Side-chain changes in a minibinder against a putative Leptospira hydrolase

The target is a putative hydrolase from Leptospira: MLPYQSFVNQLSRDFDAIPDTSETKSGVIFPLFGSKETAEGIILTERAKHLKSHPGQISFPGGVMETSDPNLLVTALREWEEEMGVERTALDILGKLQGLHTRTGFHITPFLAKYDGDFTFSQNKDEVERIILLPFSDLWTRPFYAIQIPGREPNHFAYYFDLPDGLLWGATCEMILRFLKEHSPFDRSPQIVQPNLTKPPYLDPKSL

The starting minibinder is: NQLEYDPERLSGLIKKVRHVLDADPHISDAFRAEYEAIAEAAENSDDEDELAQLQLQILGLRLEIFFDNPFSEARKLLQ

In silico complex, binder last:
């Protein structure tokens, strides 16, 4: 449980700023659910599946900036409506979080939001397989791992959680960990694991 | 990490990563350049110790695509 008053006044509200970068610019909604005073968890999506044997990636609603978007908040809100089937007025935008630079060429700006609606979403099944409600208690209690990236410096890790709804990894996991480090008492150390370098598919953290 | 050189594994990893890079216009030039350097070195080497290291490097790139690119079709192609 995280009281909104414990972090909301620390957040940037410079929503018109566009990152000065050659990276592909994108925006996501980081939607919190809970009571009026406290955040209890995060609303996430499972992206449409590419393989029947594995769930799709758990991610924030969002996408790439279009030329018609005046800023990345508009990008994030447009994608929220398209993916979740819920109007942007259901969100109270609390502020802008630090952008994430991916090694693969994306800049992702997360917008922290309070969601006050019910959980009867009308998600676009072409983009979203299902809606995931991630309670903060799972981030404190579920298995948390650091996997070493082969061929890189020592201590170059990727992090993931093994959650009831699936693996939380990648840029989404990184954004959540940054939020927890900056705005919560979260201080867990991950279990360091080695990837399974001999088994396809090498990219599933459980298979690595 | 230790990983014995396997010519079929290295060739397969190179082809998989190339396919992803060709399909995704958003991947950075720096990432593409690192891939091209590894692929060229692998094509020109017959040193098994060097090839084993290149195999680890390309596997690292594959993991980074998997972990770092939430909006593209790239992860679909790597699975």
């Amino acid at each position: 449980m995280l009281p909104y008053q414990s972090f909301v006044n620390q957040l940037s509200r410079d929503f018109d700023a566009i990152p000065d970068t050659s990276e592909t610019k994108s925006g996501v909604i980081f939607p919190l659910f809970g009571s009026k005073e406290t955040a209890e968890g995060i609303i996430l999506t499972e992206r449409a599946k590419h393989l029947k044997s594995h769930p799709g990636q758990i991610s924030f609603p969002g996408g790439v900036m279009e030329t018609s978007d005046p800023n990345l908040l508009v990008t994030a809100l447009r994608e929220w409506e398209e993916e979740m089937g819920v109007e942007r007025t259901a969100l109270d935008i609390l502020g802008k979080l630090q952008g994430l630079h991916t090694r693969t060429g994306f800049h992702i700006t997360p917008f922290l939001a309070k969601y006050d609606g019910d959980f009867t979403f009308s998600q676009n099944k072409d983009e979203v397989e299902r809606i995931i409600l991630l309670p903060f208690s799972d981030l404190w209690t579920r298995p948390f791992y650091a996997i070493q990236i082969p061929g890189r410096e020592p201590n170059h890790f990727a992090y993931y959680f093994d959650l009831p709804d699936g693996l939380l990894w990648g840029a989404t996991c990184e954004m959540i960990l940054r939020f927890l480090k900056e705005h919560s008492p979260f201080d867990r150390s991950p279990q360091i694991v080695q990837p399974n370098l001999t088994k396809p598919p090498y990219l599933d953290p459980k298979s690595l | 990490n230790q990983l014995e050189y396997d010519p079929e594994r290295l060739s397969g990893l190179i082809k998989k990563v190339r396919h992803v890079l060709d399909a995704d216009p958003h991947i950075s030039d720096a990432f593409r350049a690192e891939y091209e350097a590894i692929a060229e070195a692998a094509e020109n080497s017959d040193d098994e110790d060097e090839l084993a290291q290149l195999q680890l490097q390309i596997l690292g790139l594959r993991l980074e695509i998997f972990f770092d690119n939430p909006f593209s079709e790239a992860r679909k192609l790597l699975q």

All structures here are computer models, and every effect on binding is predicted by scoring them, not measured.

Step 1 changes the binder's Phe31 to Tyr, Leu56 to Tyr, Phe67 to Asp and Pro70 to Met, and comes out far behind the starting design in the prediction. At the start, Phe67 lies against the target's Ile147, Ala158 and Trp169, and Pro70 against its Ile108 and Ala171. Putting a carboxylate in that greasy patch is plausibly costly, but the variant cannot be placed reliably on the target, so no single change can be blamed. The starting design remains the baseline.

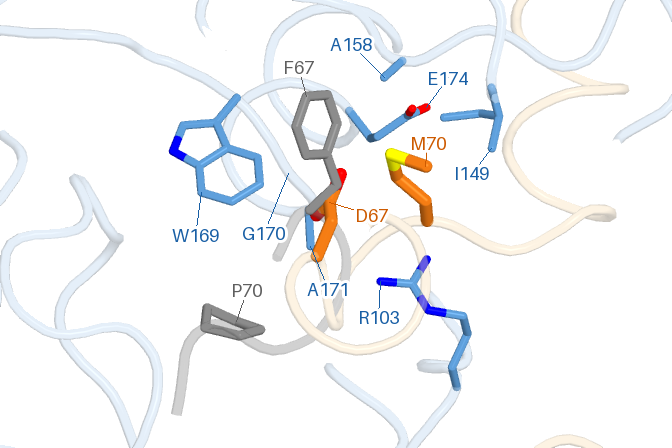
Phe67 to Asp and Pro70 to Met near the target's Ala158, Trp169 and Ala171, with old side chains gray, new ones orange and target residues blue. Each close-up shows one of several predicted models, with close polar atoms joined by dashes; the text counts only contacts that most of the models share.

Step 2, Ile65 to Leu with Lys76 to Tyr, is predicted to be neutral. Either side chain at 65 only grazes the target's Thr104. Lys76 hydrogen-bonds to the target's His50, while tyrosine finds no lasting partner, which suggests that this bond is worth little. Neither change is kept.

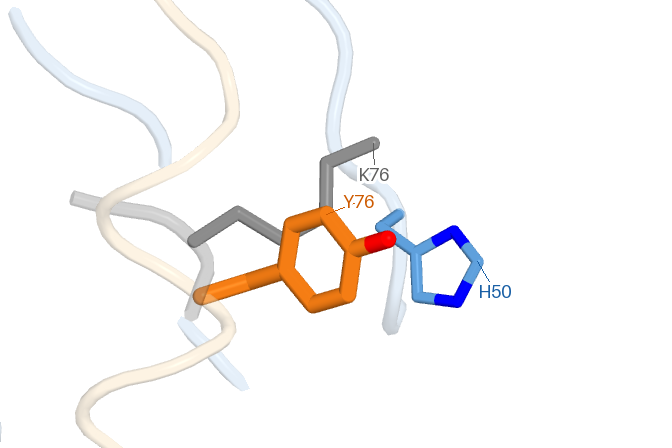
Lys76 to Tyr beside the target's His50.

Step 3 changes Leu56 to Lys and Arg62 to Glu, both in helix 3, and is superior by the score. Lys56 stays at the fringe, near the target's Pro150 and Gly151, and Glu62 gives up the arginine's packing against the target's Tyr202 and Leu203. Those contacts do not explain the gain. It may be indirect, since the binder's Arg9 gains a hydrogen bond to the target's Leu197 backbone, and Asp68 gains one to the target's Thr104. Both changes enter the baseline.

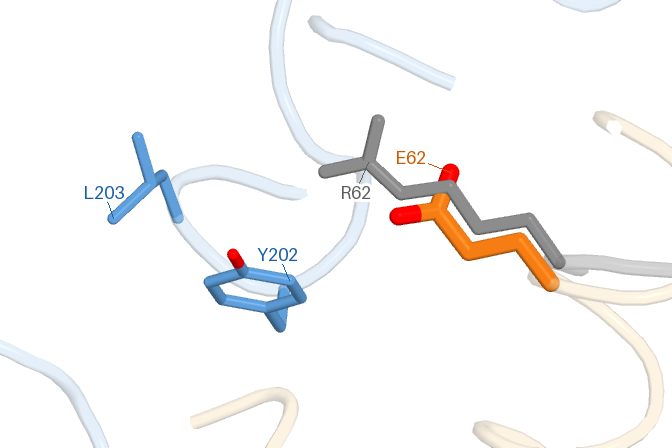
Arg62 to Glu with the target's Tyr202 and Leu203.

Step 4 tries Lys56 to Gln, Phe67 to Ile and Asp68 to Glu, and comes out about level with the baseline. Isoleucine keeps contact with the target's Trp169 and Gly170 but loses its Ile147 and Ala158, along with a backbone bond to its Ala171. Glu68 trades hydrogen bonds with the target's Thr102 and Thr104 for one to its Arg103 backbone. Another hydrophobic residue thus seems tolerable at 67, at least in this company. The baseline stands.

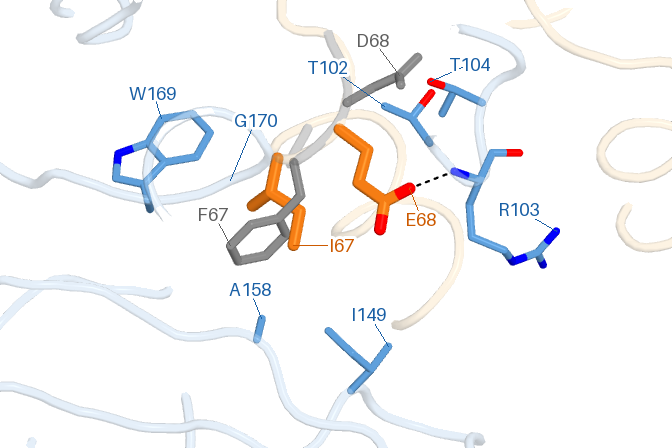
Phe67 to Ile and Asp68 to Glu among the target's Thr102, Arg103, Thr104 and Trp169.

Step 5, Lys16 to Arg with Gln57 to Lys, is predicted to be deleterious. Arg16 in helix 1 turns a glancing contact with the target's Tyr202 into a hydrogen bond, while Lys57 comes near the target's Arg152. Charge repulsion there could outweigh the new bond, though the contact is faint. Both changes are dropped.

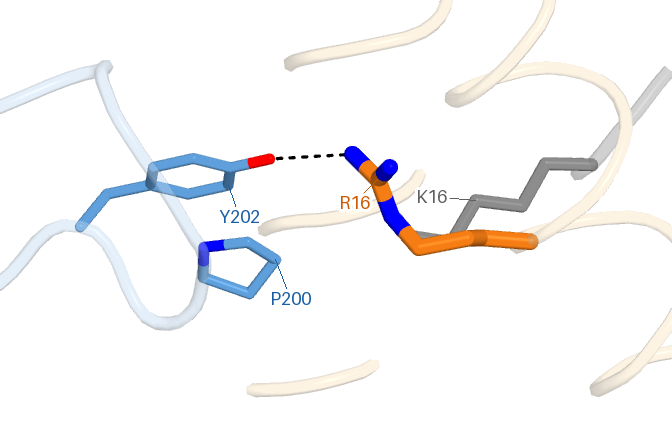
Lys16 to Arg near the target's Pro200 and Tyr202.

Step 6 changes Arg9 to Gln, Leu63 to Tyr, Asn69 to Asp and Lys76 to Glu, and comes out ahead in the prediction. Where Leu63 hardly reaches the target, tyrosine rests against its Ile149, Pro150, Pro195 and Pro201. Aromatic rings pack well on prolines, so this is a likely contributor. However, the binder also shifts, Asp69 makes a backbone hydrogen bond to the target's Gln57, and Glu76 meets its His50, so the credit cannot be assigned. Gln9 preserves the bond to the target's Leu197 backbone. All four changes are carried forward.

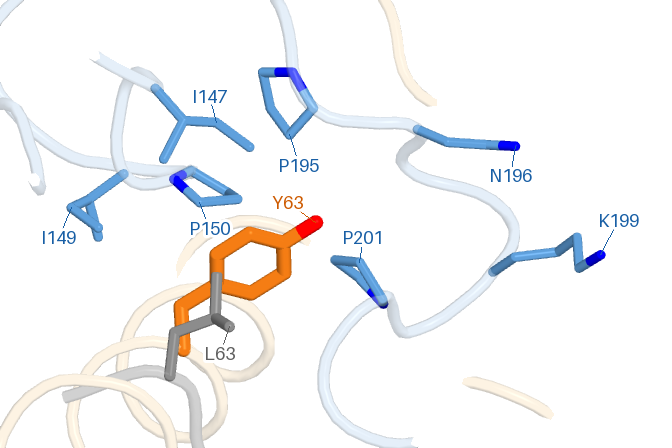
Leu63 to Tyr with the target's Ile149, Pro150, Pro195 and Pro201.

Step 7 combines Leu3 to Tyr, Ile27 to Arg and Ser72 to Asn, and is inferior by the score. Tyr3 still leans on the target's Leu197, Arg27 adds a hydrogen bond to its Thr104, and Asn72 swaps a bond with its Gln57 for one to its Ala48 backbone. Nothing there looks harmful, but the binder's Asn1 loses its hold on the target's Pro195 and Leu197, which may contribute. The baseline is unchanged.

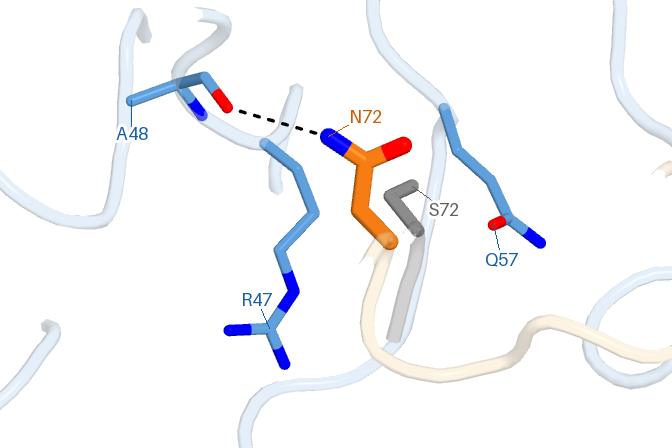
Ser72 to Asn beside the target's Arg47, Ala48 and Gln57.

Step 8, Glu34 to Thr with Glu64 to Ser, is predicted to be strongly deleterious. The two glutamates, on helices 2 and 3, each form salt bridges with the target's Arg103 and Arg152. Thr34 makes no stable contact, and Ser64 touches the target's Arg103 without balancing its charge. The likely lesson is that this basic patch needs acidic partners, although the paired changes do not show which matters more. Both glutamates stay.

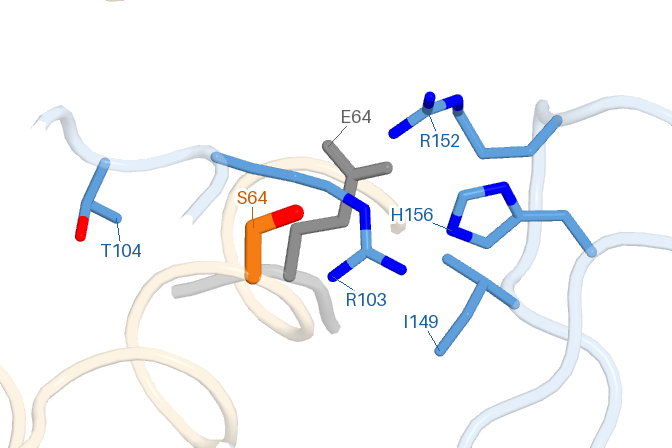
Glu64 to Ser with the target's Arg103, Thr104 and Arg152.

Step 9 changes Leu3 to Ile, Phe31 to Asp, Glu64 to Ser and Ser72 to Asp, and falls far behind in the prediction. There is no trustworthy model of the bound variant, so only the old contacts offer clues. The set removes the carboxylate at 64 and the ring at 31, both of which engage the target's Arg103, and that may undermine this part of the site. None of it is kept.

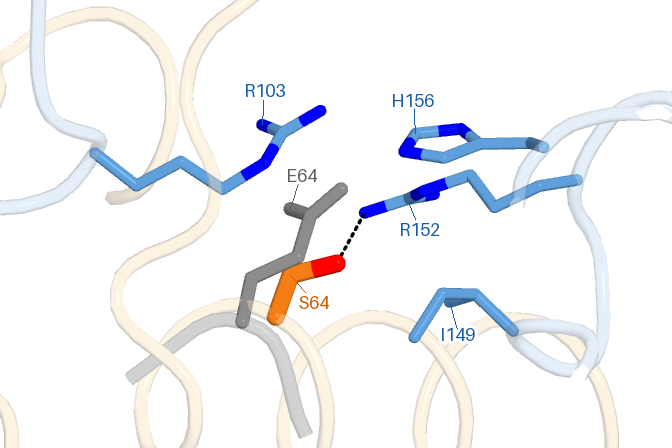
Glu64 to Ser near the target's Arg103, Ile149, Arg152 and His156.

Step 10 tries Phe67 to Tyr, Phe71 to His and Glu76 to Lys, and is far inferior by the score. Phe71 in helix 4 covers the target's Ser26, Val28, Gly63 and Phe106, all on strands, whereas histidine retains only the valine. Tyr67 keeps the target's Trp169 but loses its Ile147 and Ala158, and the binder moves. Both rings become more polar, which probably suits these largely nonpolar surfaces poorly. Lys76 still touches the target's His50. The baseline holds.

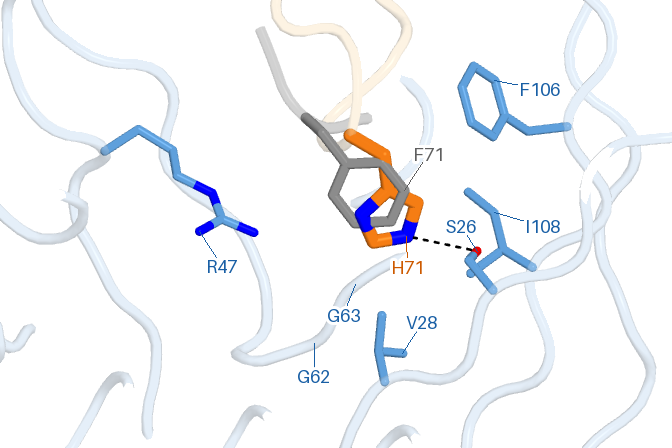
Phe71 to His among the target's Ser26, Val28, Gly63 and Phe106.

Step 11, with Leu3 to Asp, Glu62 to Gln and Tyr63 to Thr, comes out behind. Asp3 lets go of the target's Leu197, and the short Thr63 reaches its Ile149 and Pro150 but no longer its Pro195 or Pro201. Gln62 gains a hydrogen bond to the target's Leu197 backbone, apparently too little to repay the lost packing. The changes are discarded.

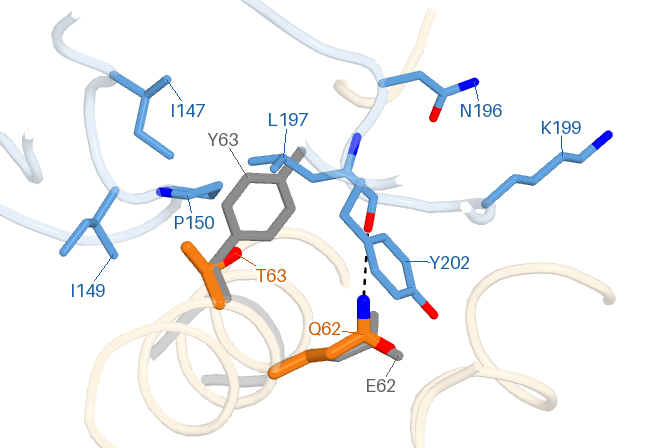
Tyr63 to Thr and Glu62 to Gln with the target's Ile149, Pro150 and Leu197.

Step 12 changes His26 to Met, Phe31 to Leu and Lys56 to Gln, and is predicted to be highly deleterious. In the binder's loop, His26 packs against and hydrogen-bonds to the target's Thr24 while also touching its Phe106, and methionine keeps only the latter contact. Leu31 and Gln56 retain their neighbors, so the loss at the target's Thr24 is a reasonable suspect, though removing the ring at 31 may also matter. The baseline stays as it is.

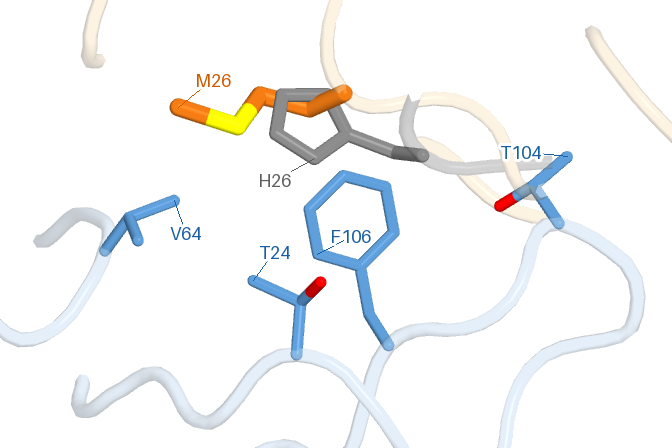
His26 to Met beside the target's Thr24 and Phe106.

Step 13 changes His26 to Arg, Glu64 to Asp and Phe71 to Leu, and is predicted to be beneficial. Arg26 lies along the target's Thr24, Val64 and Phe106, with a backbone hydrogen bond to the threonine. Asp64 is shorter but preserves the salt bridges to the target's Arg103 and Arg152. Leu71 fits against the target's Gly63, Phe106 and Ile108, suggesting that hydrophobicity matters more here than aromaticity. The binder also resettles, with Ser28 regaining a backbone bond to the target's Thr104 and Glu34 losing its bridge to the target's Arg152. The three changes join the baseline together.

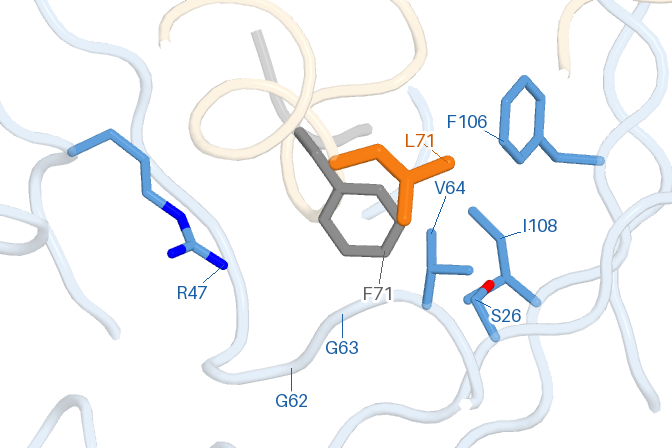
Phe71 to Leu among the target's Gly63, Phe106 and Ile108.

Step 14, Gln9 to Lys with Lys16 to Arg, is inferior by the score. Lys9 forfeits the hydrogen bond to the target's Leu197 backbone and merely brushes its Thr198, while Arg16 has no consistent partner. Farther away, the binder's Asp69 loses its bond to the target's Ala171 backbone, so the cost may extend beyond helix 1. Neither change is adopted.

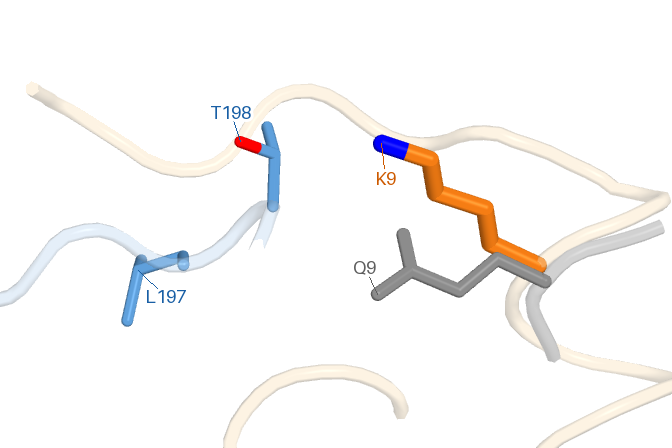
Gln9 to Lys near the target's Leu197 and Thr198.

Step 15 tries Glu34 to Gly, Gln57 to His, Glu62 to Leu and Glu73 to Asp, and comes out far behind in the prediction. Gly34 removes a salt bridge to the target's Arg103, and glycine also tends to destabilize helices. Leu62 still touches the target's Tyr202 but loses the hydrogen bond, Asp73 sits near the like charge of the target's Glu127, and His57 remains peripheral. Several penalties probably add up, and the set is rejected.

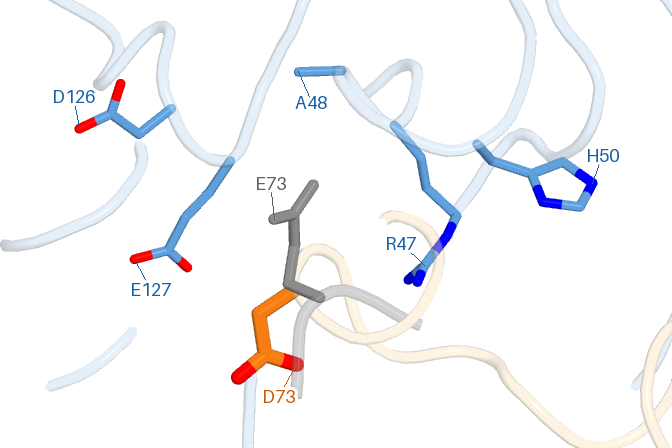
Glu73 to Asp with the target's Arg47, His50 and Glu127.

The best design overall is the one from step 13, which also carries the changes of steps 3 and 6 and is far superior to the start by the score: NQLEYDPEQLSGLIKKVRHVLDADPRISDAFRAEYEAIAEAAENSDDEDELAQLQKQILGLEYDIFFDDPLSEARELLQ

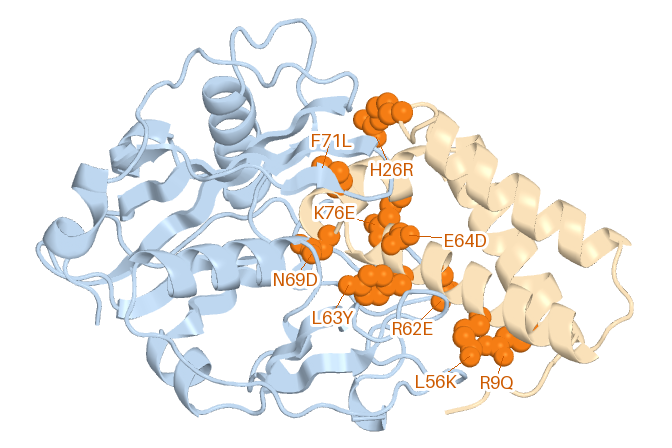
The whole final complex, with the target pale blue, the binder pale orange and side chains that differ from the start as orange spheres.

The final interface is modelled with confidence, but the changes always come in groups, so preferences at single positions are inferences. The predictions favor a hydrophobic center on helices 3 and 4. Tyr63 and Phe66 meet the target's Trp169 and Tyr202, Phe67 its Leu100 and Ala171, Pro70 its Val28 and Ile108, and Leu71 its Phe106 and Ile108. A large aromatic appears to suit 63, and nonpolar side chains suit 67 and 71. Beside this center, the predictions favor acids at binder positions 34 and 64, facing the target's Arg103 and Arg152 patch, with aspartate sufficient at 64.

Around the edge, they favor Arg26 along the target's Thr24 and Phe106, Phe31 on its Thr104, Leu3 and Gln9 at its Leu197, and hydrogen bonds from Glu62, Asp68 and Asp69 to its Tyr202, Thr104 and Thr172, respectively. They disfavor sets of changes that remove the acids at 34 or 64, add polarity at 67 or 71, shrink Tyr63 or replace Phe31. An extra hydrogen bond at the rim is not by itself a sign of better predicted binding.